An antibody Fv against an Ada metal-binding domain

The binder covers the end of a helix, the basic loop that follows it, and neighboring strands and loops on a bacterial Ada DNA repair metal-binding domain-containing protein.

Target: MELLRSDGARWNAMVNKRLDGLDPFVIAVRTTGIYCRVGCPARTPHRENIVFMDSAGQAREAGFRACKRCRPDAGDLSPWRSARDR

Starting design: VH: EVQLVESGGALVQPGRSLRLSCAASGFTINKAAMHWVRQAPGKGLEWVSGIKGYDVLKGYADSVKGRFTISRDNAKNSLYLQVNSLRAEDTALYYCVKQQVITGPGGNPPYILHYWGQGTLVTVSS VL: DIVMTQFPLSLPVTPGEPASISCRSSQSVLDYNGDNLLDWYLQKPGQSPQLLIYLASNRASGVPDRFSGSGSGTDFTLKISRVEAEDVGVYYCMQSLANRTFGQGTRLEIK

Structure prediction before any mutation:
């Protein structure tokens, strides 16, 4: 599907923590119906349950709800960082 | 403007099959979460099936699981419900429904069943 | 499927009086975000259902403040502080945690 472009690249960038230079994206999780920022602390779903989406808007329209922990609907889609990691 | 027009309902004998169609306009159906909801004459609402945008997940009520299949044709901007092995209890008006995200202040926006078609009637008579 | 049970199923009300409708789910409808995925709809005679309350307690746009929702987990209540003639119809609760399930409906009528 043309809107799920480069899922392999997005997965590899996420796993290898090399997100510089990539357009922002969100992680939609089939099993929970929730979408998250890259690096969300709430859970680490299996890849088979992950759908990469280009934006919060795309994920919402598709029927996913925003994670309240990582707040992917709060504008900037930079990877989630805890206060401790600063 | 969002519009949903259902068709394909008919009077049929038990055990037969139909394909219900919903022509959508005012939005791109592939991107949206869509549902089928039915209402038997004089009875309450029953959710039948749903499909998330980009076909990433489909769901079915226990009463229709294994007999009904939800799908869409993006080129025709249409939603379908294949209804097989029809029973008398499947007699109902079948609504095509678009899920809507309503933007507002704060946290998660509501995900509501907002746009409803006029319905298409399936009558299963033995 | 999560079963939604409404009570009462028939609710005759004198205009100006309060009304209360209960909805119970067979299992918790609380998601891992802490939201109760429970909505209330009104179907007026001859019309499509329309949203009243979402996420247990939030009024939809244009819904009068005499409508309020409350509850958590498995037990939910819709209240109308002063029933008006335009409130006649069938009220449904619906869970959206696991697929969707409507309650049986509560028919509100003016007596």
């Amino acid at each position: 599907m043309e809107l799920l472009r480069s899922d392999g690249a997005r997965w590899n960038a996420m796993v290898n923590k090399r997100l510089d230079g990539l357009d922002p994206f969100v992680i939609a999780v089939r099993t929970t119906g929730i979408y998250c920022r890259v690096g969300c602390p709430a859970r680490t779903p299996h890849r088979e349950n992950i759908v990469f989406m280009d934006s919060a808007g795309q994920a919402r329209e598709a029927g996913f709800r925003a994670c309240k922990r990582c707040r992917p609907d709060a504008g900037d889609l930079s990877p989630w960082r805890s206060a401790r990691d600063r | 403007e969002v519009q949903l027009v259902e068709s394909g309902g008919a009077l049929v004998q038990p055990g037969r099959s139909l394909r219900l169609s919903c022509a959508a306009s005012g939005f791109t159906i592939n991107k949206a979460a869509m549902h089928w909801v039915r209402q038997a004459p004089g009875k309450g609402l029953e959710w039948v099936s749903g499909i998330k945008g980009y076909d990433v997940l489909k769901g079915y009520a226990d009463s229709v699981k294994g007999r009904f299949t939800i799908s869409r044709d993006n080129a025709k901007n249409s939603l379908y419900l294949q209804v097989n092995s029809l029973r008398a209890e499947d007699t109902a008006l079948y609504y095509c429904v678009k899920q809507q995200v309503i933007t507002g202040p704060g946290g998660n926006p509501p995900y509501i069943l907002h746009y409803w078609g006029q319905g298409t009637l399936v009558t299963v008579s033995s | 499927d999560i079963v939604m049970t409404q009570f009462p199923l028939s609710l005759p009300v004198t205009p100006g009086e309060p009304a209360s409708i209960s909805c119970r789910s067979s299992q918790s409808v609380l998601d891992y975000n802490g939201d109760n995925l429970l909505d209330w709809y009104l179907q007026k005679p001859g019309q499509s259902p329309q949203l009243l309350i979402y996420l247990a307690s939030n009024r939809a746009s244009g819904v009068p403040d005499r409508f309020s929702g409350s509850g958590s987990g498995t037990d939910f209540t819709l209240k109308i502080s002063r029933v008006e003639a335009e409130d006649v119809g069938v009220y449904y609760c619906m869970q959206s945690l696991a697929n969707r399930t409507f309650g049986q409906g509560t028919r509100l009528e003016i007596k």

Residues marked HC or LC belong to the binder's heavy or light chain, numbered sequentially along each; unmarked residues are the target's. Initially, HC CDR-H1 and CDR-H2 meet the helix around Glu61 and Ala62, CDR-H3 lies between Arg60 and Ala66, and LC CDR-L1 faces Arg65 through Lys68. Every structure, gain, loss and tie here is a computational estimate, not a measurement.

The first round examines HC Tyr54Leu + LC Asn33Gln, and predicted binding is diminished. HC Tyr54 hydrogen-bonds to Gln58 and rests against Ala62, while LC Asn33 bonds to the backbone of Ala66 and Lys68. Leucine has no hydroxyl and glutamine is longer than asparagine, but the variant cannot be placed reliably, so either could be responsible.

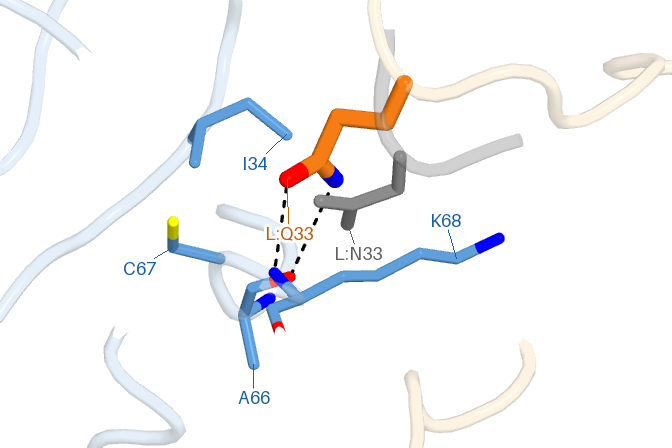
LC Asn33Gln near Ala66, Cys67 and Lys68, with the old side chain gray, the new one orange and target residues blue. The close-ups each come from a single predicted structure, whose polar contacts are dashed; the description keeps to bonds found in a majority of the models.

Should LC Asp31Arg + LC Leu37Pro be made, recognition is expected to deteriorate sharply. Both original residues engage Arg65, the aspartate through a salt bridge and the leucine through packing. No dependable pose emerges; arginine probably repels Arg65, and proline may distort the loop.

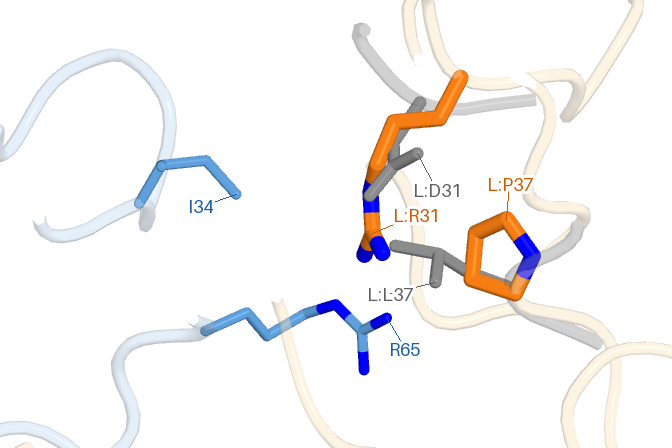
LC Asp31Arg + LC Leu37Pro near Ile34 and Arg65, overlaid on the earlier pose.

Next comes HC Val101Ala + HC Tyr111Phe, and modelled binding improves. The smaller HC Ala101 still touches Arg60. HC Phe111 gives up the tyrosine's Arg60 contact and hydrogen bond to the Phe64 backbone, but lies against Gly63, Phe64 and Arg65. The ring may matter more than its hydroxyl. Both changes enter the working design.

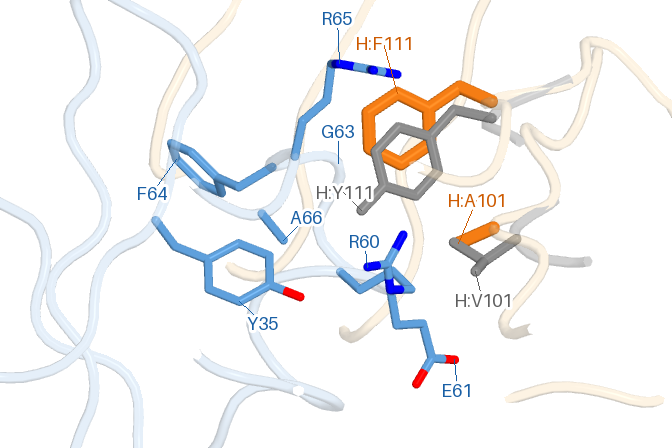
HC Val101Ala + HC Tyr111Phe beside Arg60, Gly63, Phe64 and Arg65.

The HC Asn108Gln + HC Pro109Asp + LC Asn33Phe form is predicted to perform far worse than the working design. HC Asp109 gains a salt bridge to Arg60, but HC Gln108 loses the asparagine's hold on Arg65 and Ala66. LC Phe33 packs broadly and bonds to Lys68 through its backbone, yet loses the Ala66 hydrogen bond. The new contacts apparently cannot replace those of the short amides.

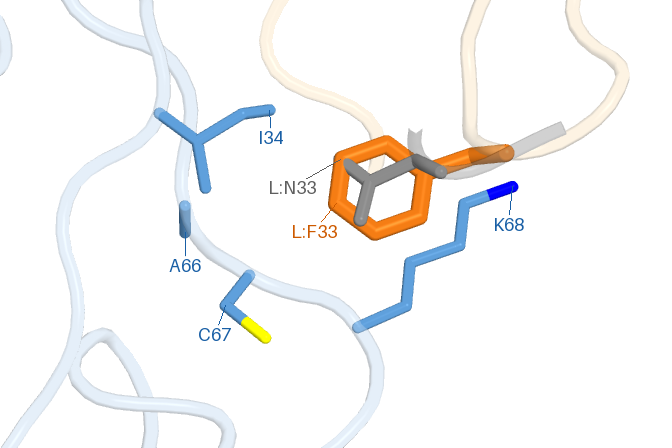
LC Asn33Phe against Ile34, Ala66, Cys67 and Lys68.

Predicted affinity after HC Lys52His + HC Ala101Lys + HC Phe111Asp is reduced. HC His52 packs along Ala62 to Phe64 without the lysine's bond to the Gly63 backbone. HC Lys101 leaves Arg60, plausibly through like-charge repulsion, and HC Asp111 only grazes Gly63 where the ring covered a patch.

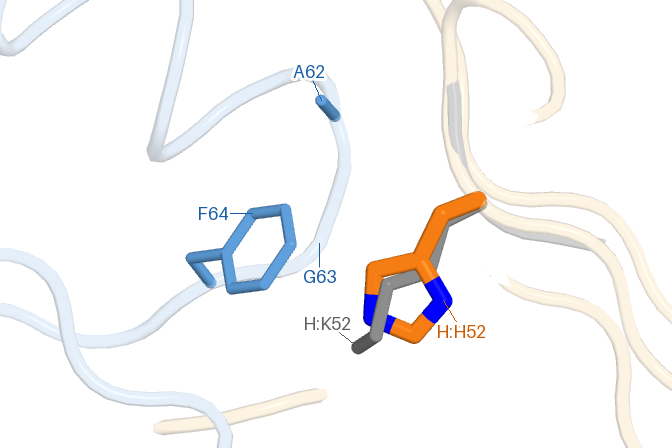
HC Lys52His beside Ala62, Gly63 and Phe64.

If given LC Asn33Lys + LC Asp35Glu, the binder is expected to bind much less strongly. LC Asp35 pairs with Arg65 and Lys68. Glutamate keeps its charge but reaches further, while lysine brings a positive charge to an already basic loop and removes the asparagine's amide. With no trustworthy pose, these explanations remain tentative.

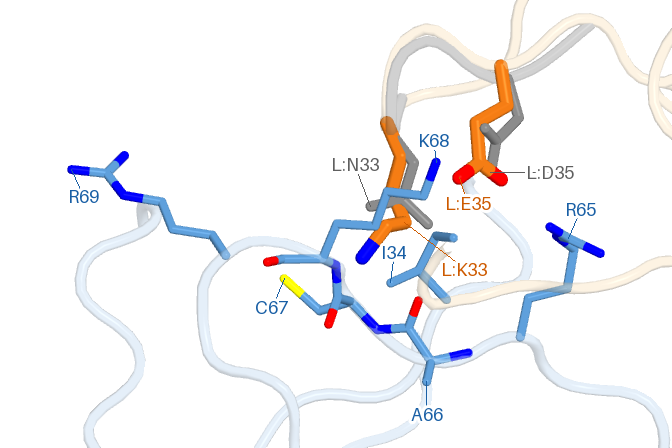
LC Asn33Lys + LC Asp35Glu near Arg65 through Arg69, overlaid on the earlier pose.

Here HC Ile102Tyr + HC Pro105Glu is examined, and computed binding is enhanced. HC position 102 only brushes Arg60 before and after, HC position 105 has no lasting contact in either form, and HC Pro109 comes away from Arg60. The contacts do not explain the gain. The working design takes both changes.

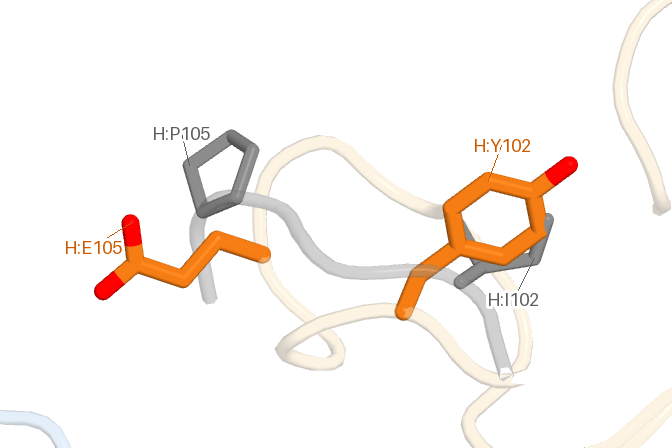
HC Ile102Tyr + HC Pro105Glu, with no target residue close enough to draw.

With HC Phe111Ile + LC Asn33Glu, predicted recognition deteriorates greatly. HC Ile111 loses the ring's contacts, and LC Glu33 trades the backbone hydrogen bonds for a salt bridge to Lys68. The binder shifts: HC Lys98 pairs with Glu61, but LC Asp35 releases Lys68 and LC Leu37 leaves Arg65. The new charge pair thus comes with the loss of an existing one.

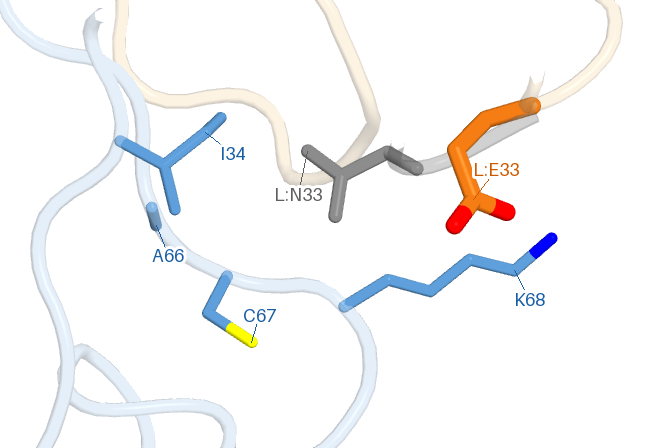
LC Asn33Glu near Ala66, Cys67 and Lys68.

The next round makes HC Tyr102Phe + HC Thr103Leu, and modelled binding holds. Either ring merely skims Arg60, and leucine drops the threonine's faint contacts with Arg60 and Asp73. Little seems to be at stake here, and the working design stays as it is.

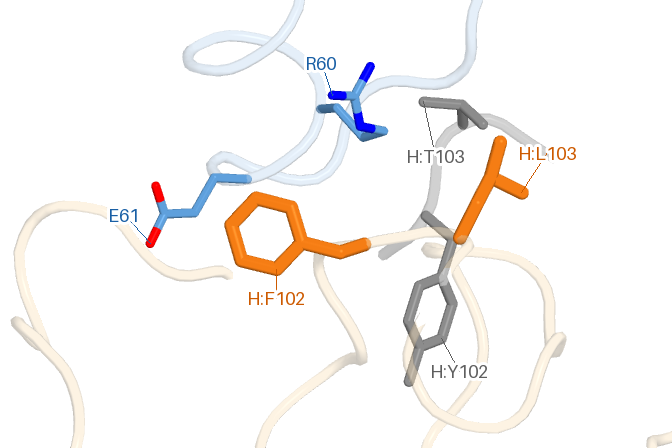
HC Tyr102Phe + HC Thr103Leu near Arg60 and Glu61.

The HC Lys52Leu + HC Phe111Leu + LC Asp31Tyr form falls far below the working design in the predictions. HC Leu52 touches Gly63 without bonding to it, HC Leu111 retains only Arg65, and LC Tyr31 swaps the Arg65 salt bridge for a bond to the Ala66 backbone. The pose moves, and LC Asn33 loses its own Ala66 bond. The damage may well be shared.

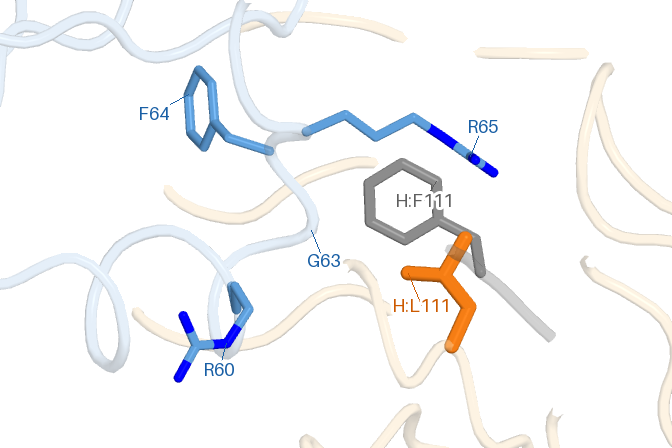
HC Phe111Leu beside Gly63, Phe64 and Arg65.

Expected affinity after HC Val56Gln + HC Ala101Thr + LC Asn33Val is greatly reduced. HC Val56 sits on nonpolar Val51 and Phe64, which may suit glutamine poorly. Threonine adds bulk beside Arg60, and valine's side chain cannot hydrogen-bond as LC Asn33 does. The pose is too uncertain to separate these effects.

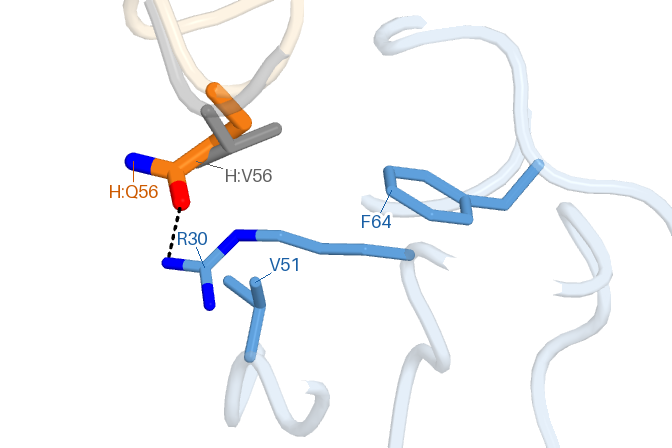
HC Val56Gln near Arg30, Val51 and Phe64.

If changed by HC Lys52Leu + HC Asp55Gly + LC Asn33Asp, the binder is predicted to bind far more weakly. HC Leu52 packs against Gly63 and Phe64 but again forms no hydrogen bond, and HC position 55 stays out of steady contact. LC Asp33 only touches Lys68. Although asparagine's size, aspartate cannot donate a side-chain hydrogen bond to a backbone carbonyl, which may explain the lost bonding.

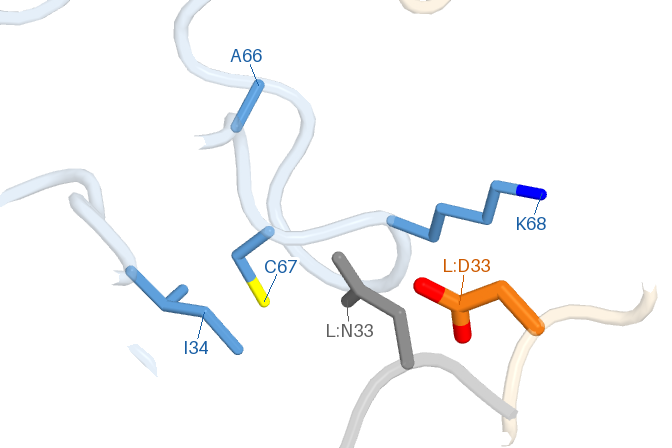
LC Asn33Asp near Ala66, Cys67 and Lys68.

Here HC Tyr102Phe + LC Tyr32Ile is examined, and computed binding is essentially unaffected. HC Phe102 remains marginal at Arg60. LC Tyr32 by now touches only Thr32; isoleucine keeps that contact and adds Ile34, suggesting that no ring is needed here. Neither change is kept.

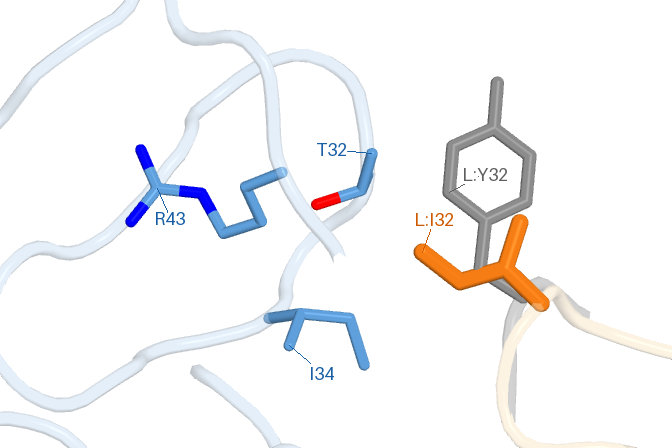
LC Tyr32Ile beside Thr32, Ile34 and Arg43.

Should HC Gln100Lys + HC Gly104Pro + LC Tyr32Asp be made, recognition is predicted to improve. HC position 100 stays clear of the target, while HC Pro104 packs against Ala66 and Asp73, where glycine had no steady contact. LC Asp32 still touches Thr32, and LC Asn33 gains a hydrogen bond to Arg43. Proline may stiffen CDR-H3 and aspartate may suit the basic surroundings, though neither is tested alone. All three join the working design.

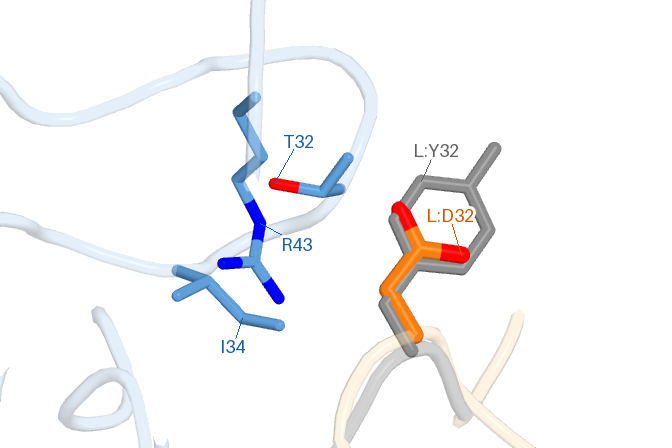
LC Tyr32Asp beside Thr32, Ile34 and Arg43.

Next is HC Lys31Thr + LC Asn33Asp, and modelled binding worsens markedly. HC Thr31 loses the backbone-to-backbone bond with Ala62, and LC Asp33 loses the bonds to Arg43, Ala66 and Lys68. The binder shifts, pulling HC Val56 off Arg30 and Val51. Aspartate's repeated loss of hydrogen bonds again points to the amide's importance.

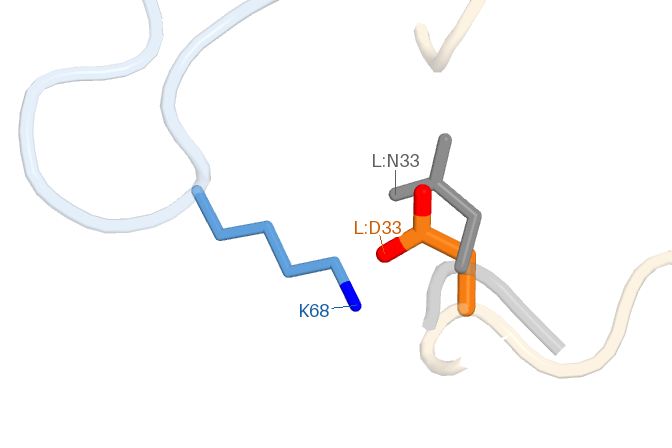
LC Asn33Asp near Lys68, with the old binder overlaid on the new pose.

The HC Val56Tyr + HC Phe111Tyr form is computed to perform far worse than the working design. HC Tyr56 keeps its backbone bond to Arg30 and its Val51 contact but exchanges Phe64 for Met53. HC Tyr111 keeps Arg65 and loses Gly63, and HC Pro104 leaves Ala66. Since the starting design accommodates HC Tyr111, bulk at HC position 56 is a reasonable, unproven suspect.

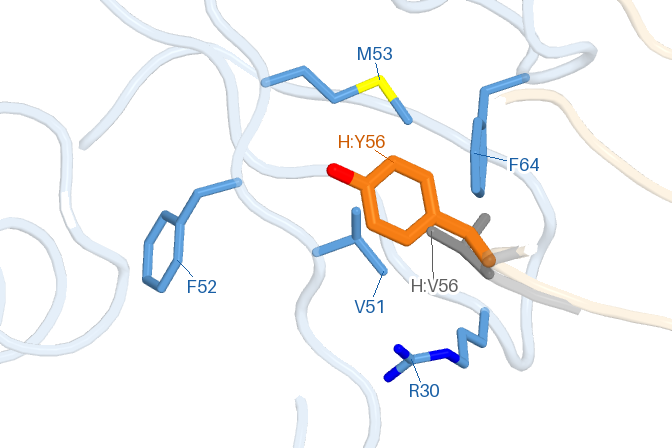
HC Val56Tyr among Arg30, Val51, Met53 and Phe64.

Predicted affinity after HC Thr103Glu + LC Asn33Leu + LC Asp35His is sharply reduced. HC Thr103, now resting on Arg60, gives way to a negative charge close to Glu61. LC Leu33 touches Lys68 without hydrogen bonds, and LC His35 loses the Lys68 salt bridge. The pose shifts, disturbing CDR-H2 contacts with Arg30, Gln58 and Phe64.

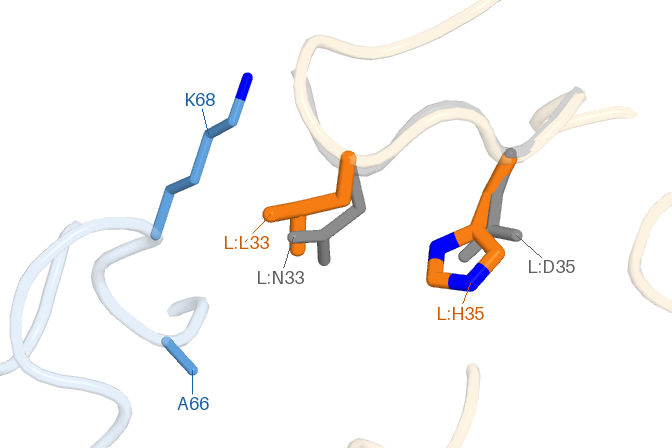
LC Asn33Leu + LC Asp35His near Ala66 and Lys68, with the old binder overlaid on the new pose.

The best design overall carries HC Gln100Lys + HC Val101Ala + HC Ile102Tyr + HC Gly104Pro + HC Pro105Glu + HC Tyr111Phe + LC Tyr32Asp. It is predicted to bind far better than the start, with a confidently modelled interface.

Final design: VH: EVQLVESGGALVQPGRSLRLSCAASGFTINKAAMHWVRQAPGKGLEWVSGIKGYDVLKGYADSVKGRFTISRDNAKNSLYLQVNSLRAEDTALYYCVKQKAYTPEGGNPPFILHYWGQGTLVTVSS VL: DIVMTQFPLSLPVTPGEPASISCRSSQSVLDDNGDNLLDWYLQKPGQSPQLLIYLASNRASGVPDRFSGSGSGTDFTLKISRVEAEDVGVYYCMQSLANRTFGQGTRLEIK

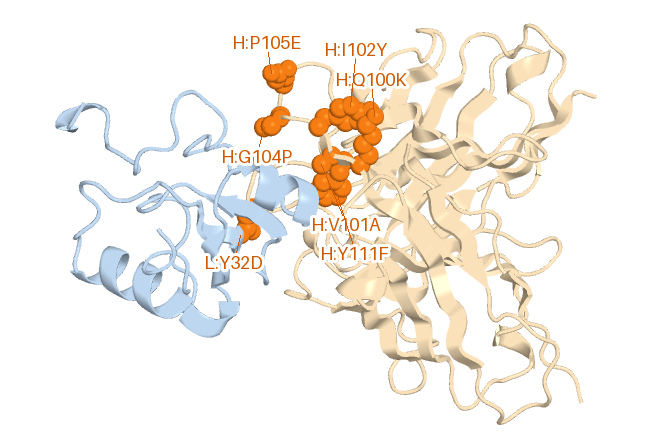
The final complex, with the target pale blue, the binder pale orange and changed side chains as orange spheres.

The predictions favor a binder that hydrogen-bonds to the exposed backbone from Glu61 to Lys68 and complements the nearby charges. On the light chain, that means the short amide of LC Asn33, aspartates at LC 31 and LC 35 for Arg65 and Lys68, and nonpolar LC Leu37 against Arg65. Every variant replacing LC Asn33 scores a predicted loss, though always alongside other changes.

On the heavy chain, they favor backbone pairing by HC Lys31, HC Ala33 and HC Gly53, HC Lys52 bonding to Gly63, HC Tyr54 at Gln58, and HC Lys98 opposite Glu61. Packing comes from compact HC Val56 on Val51 and Phe64, small HC Ala101 at Arg60, HC Pro104 at Ala66, and an aromatic ring at HC 111, phenylalanine in the best design. HC 102 and LC 32 appear to leave room for variation. The predictions argue against positive charges facing the basic loop, acids close to Glu61, and trading backbone hydrogen bonds for extra bulk or a new salt bridge.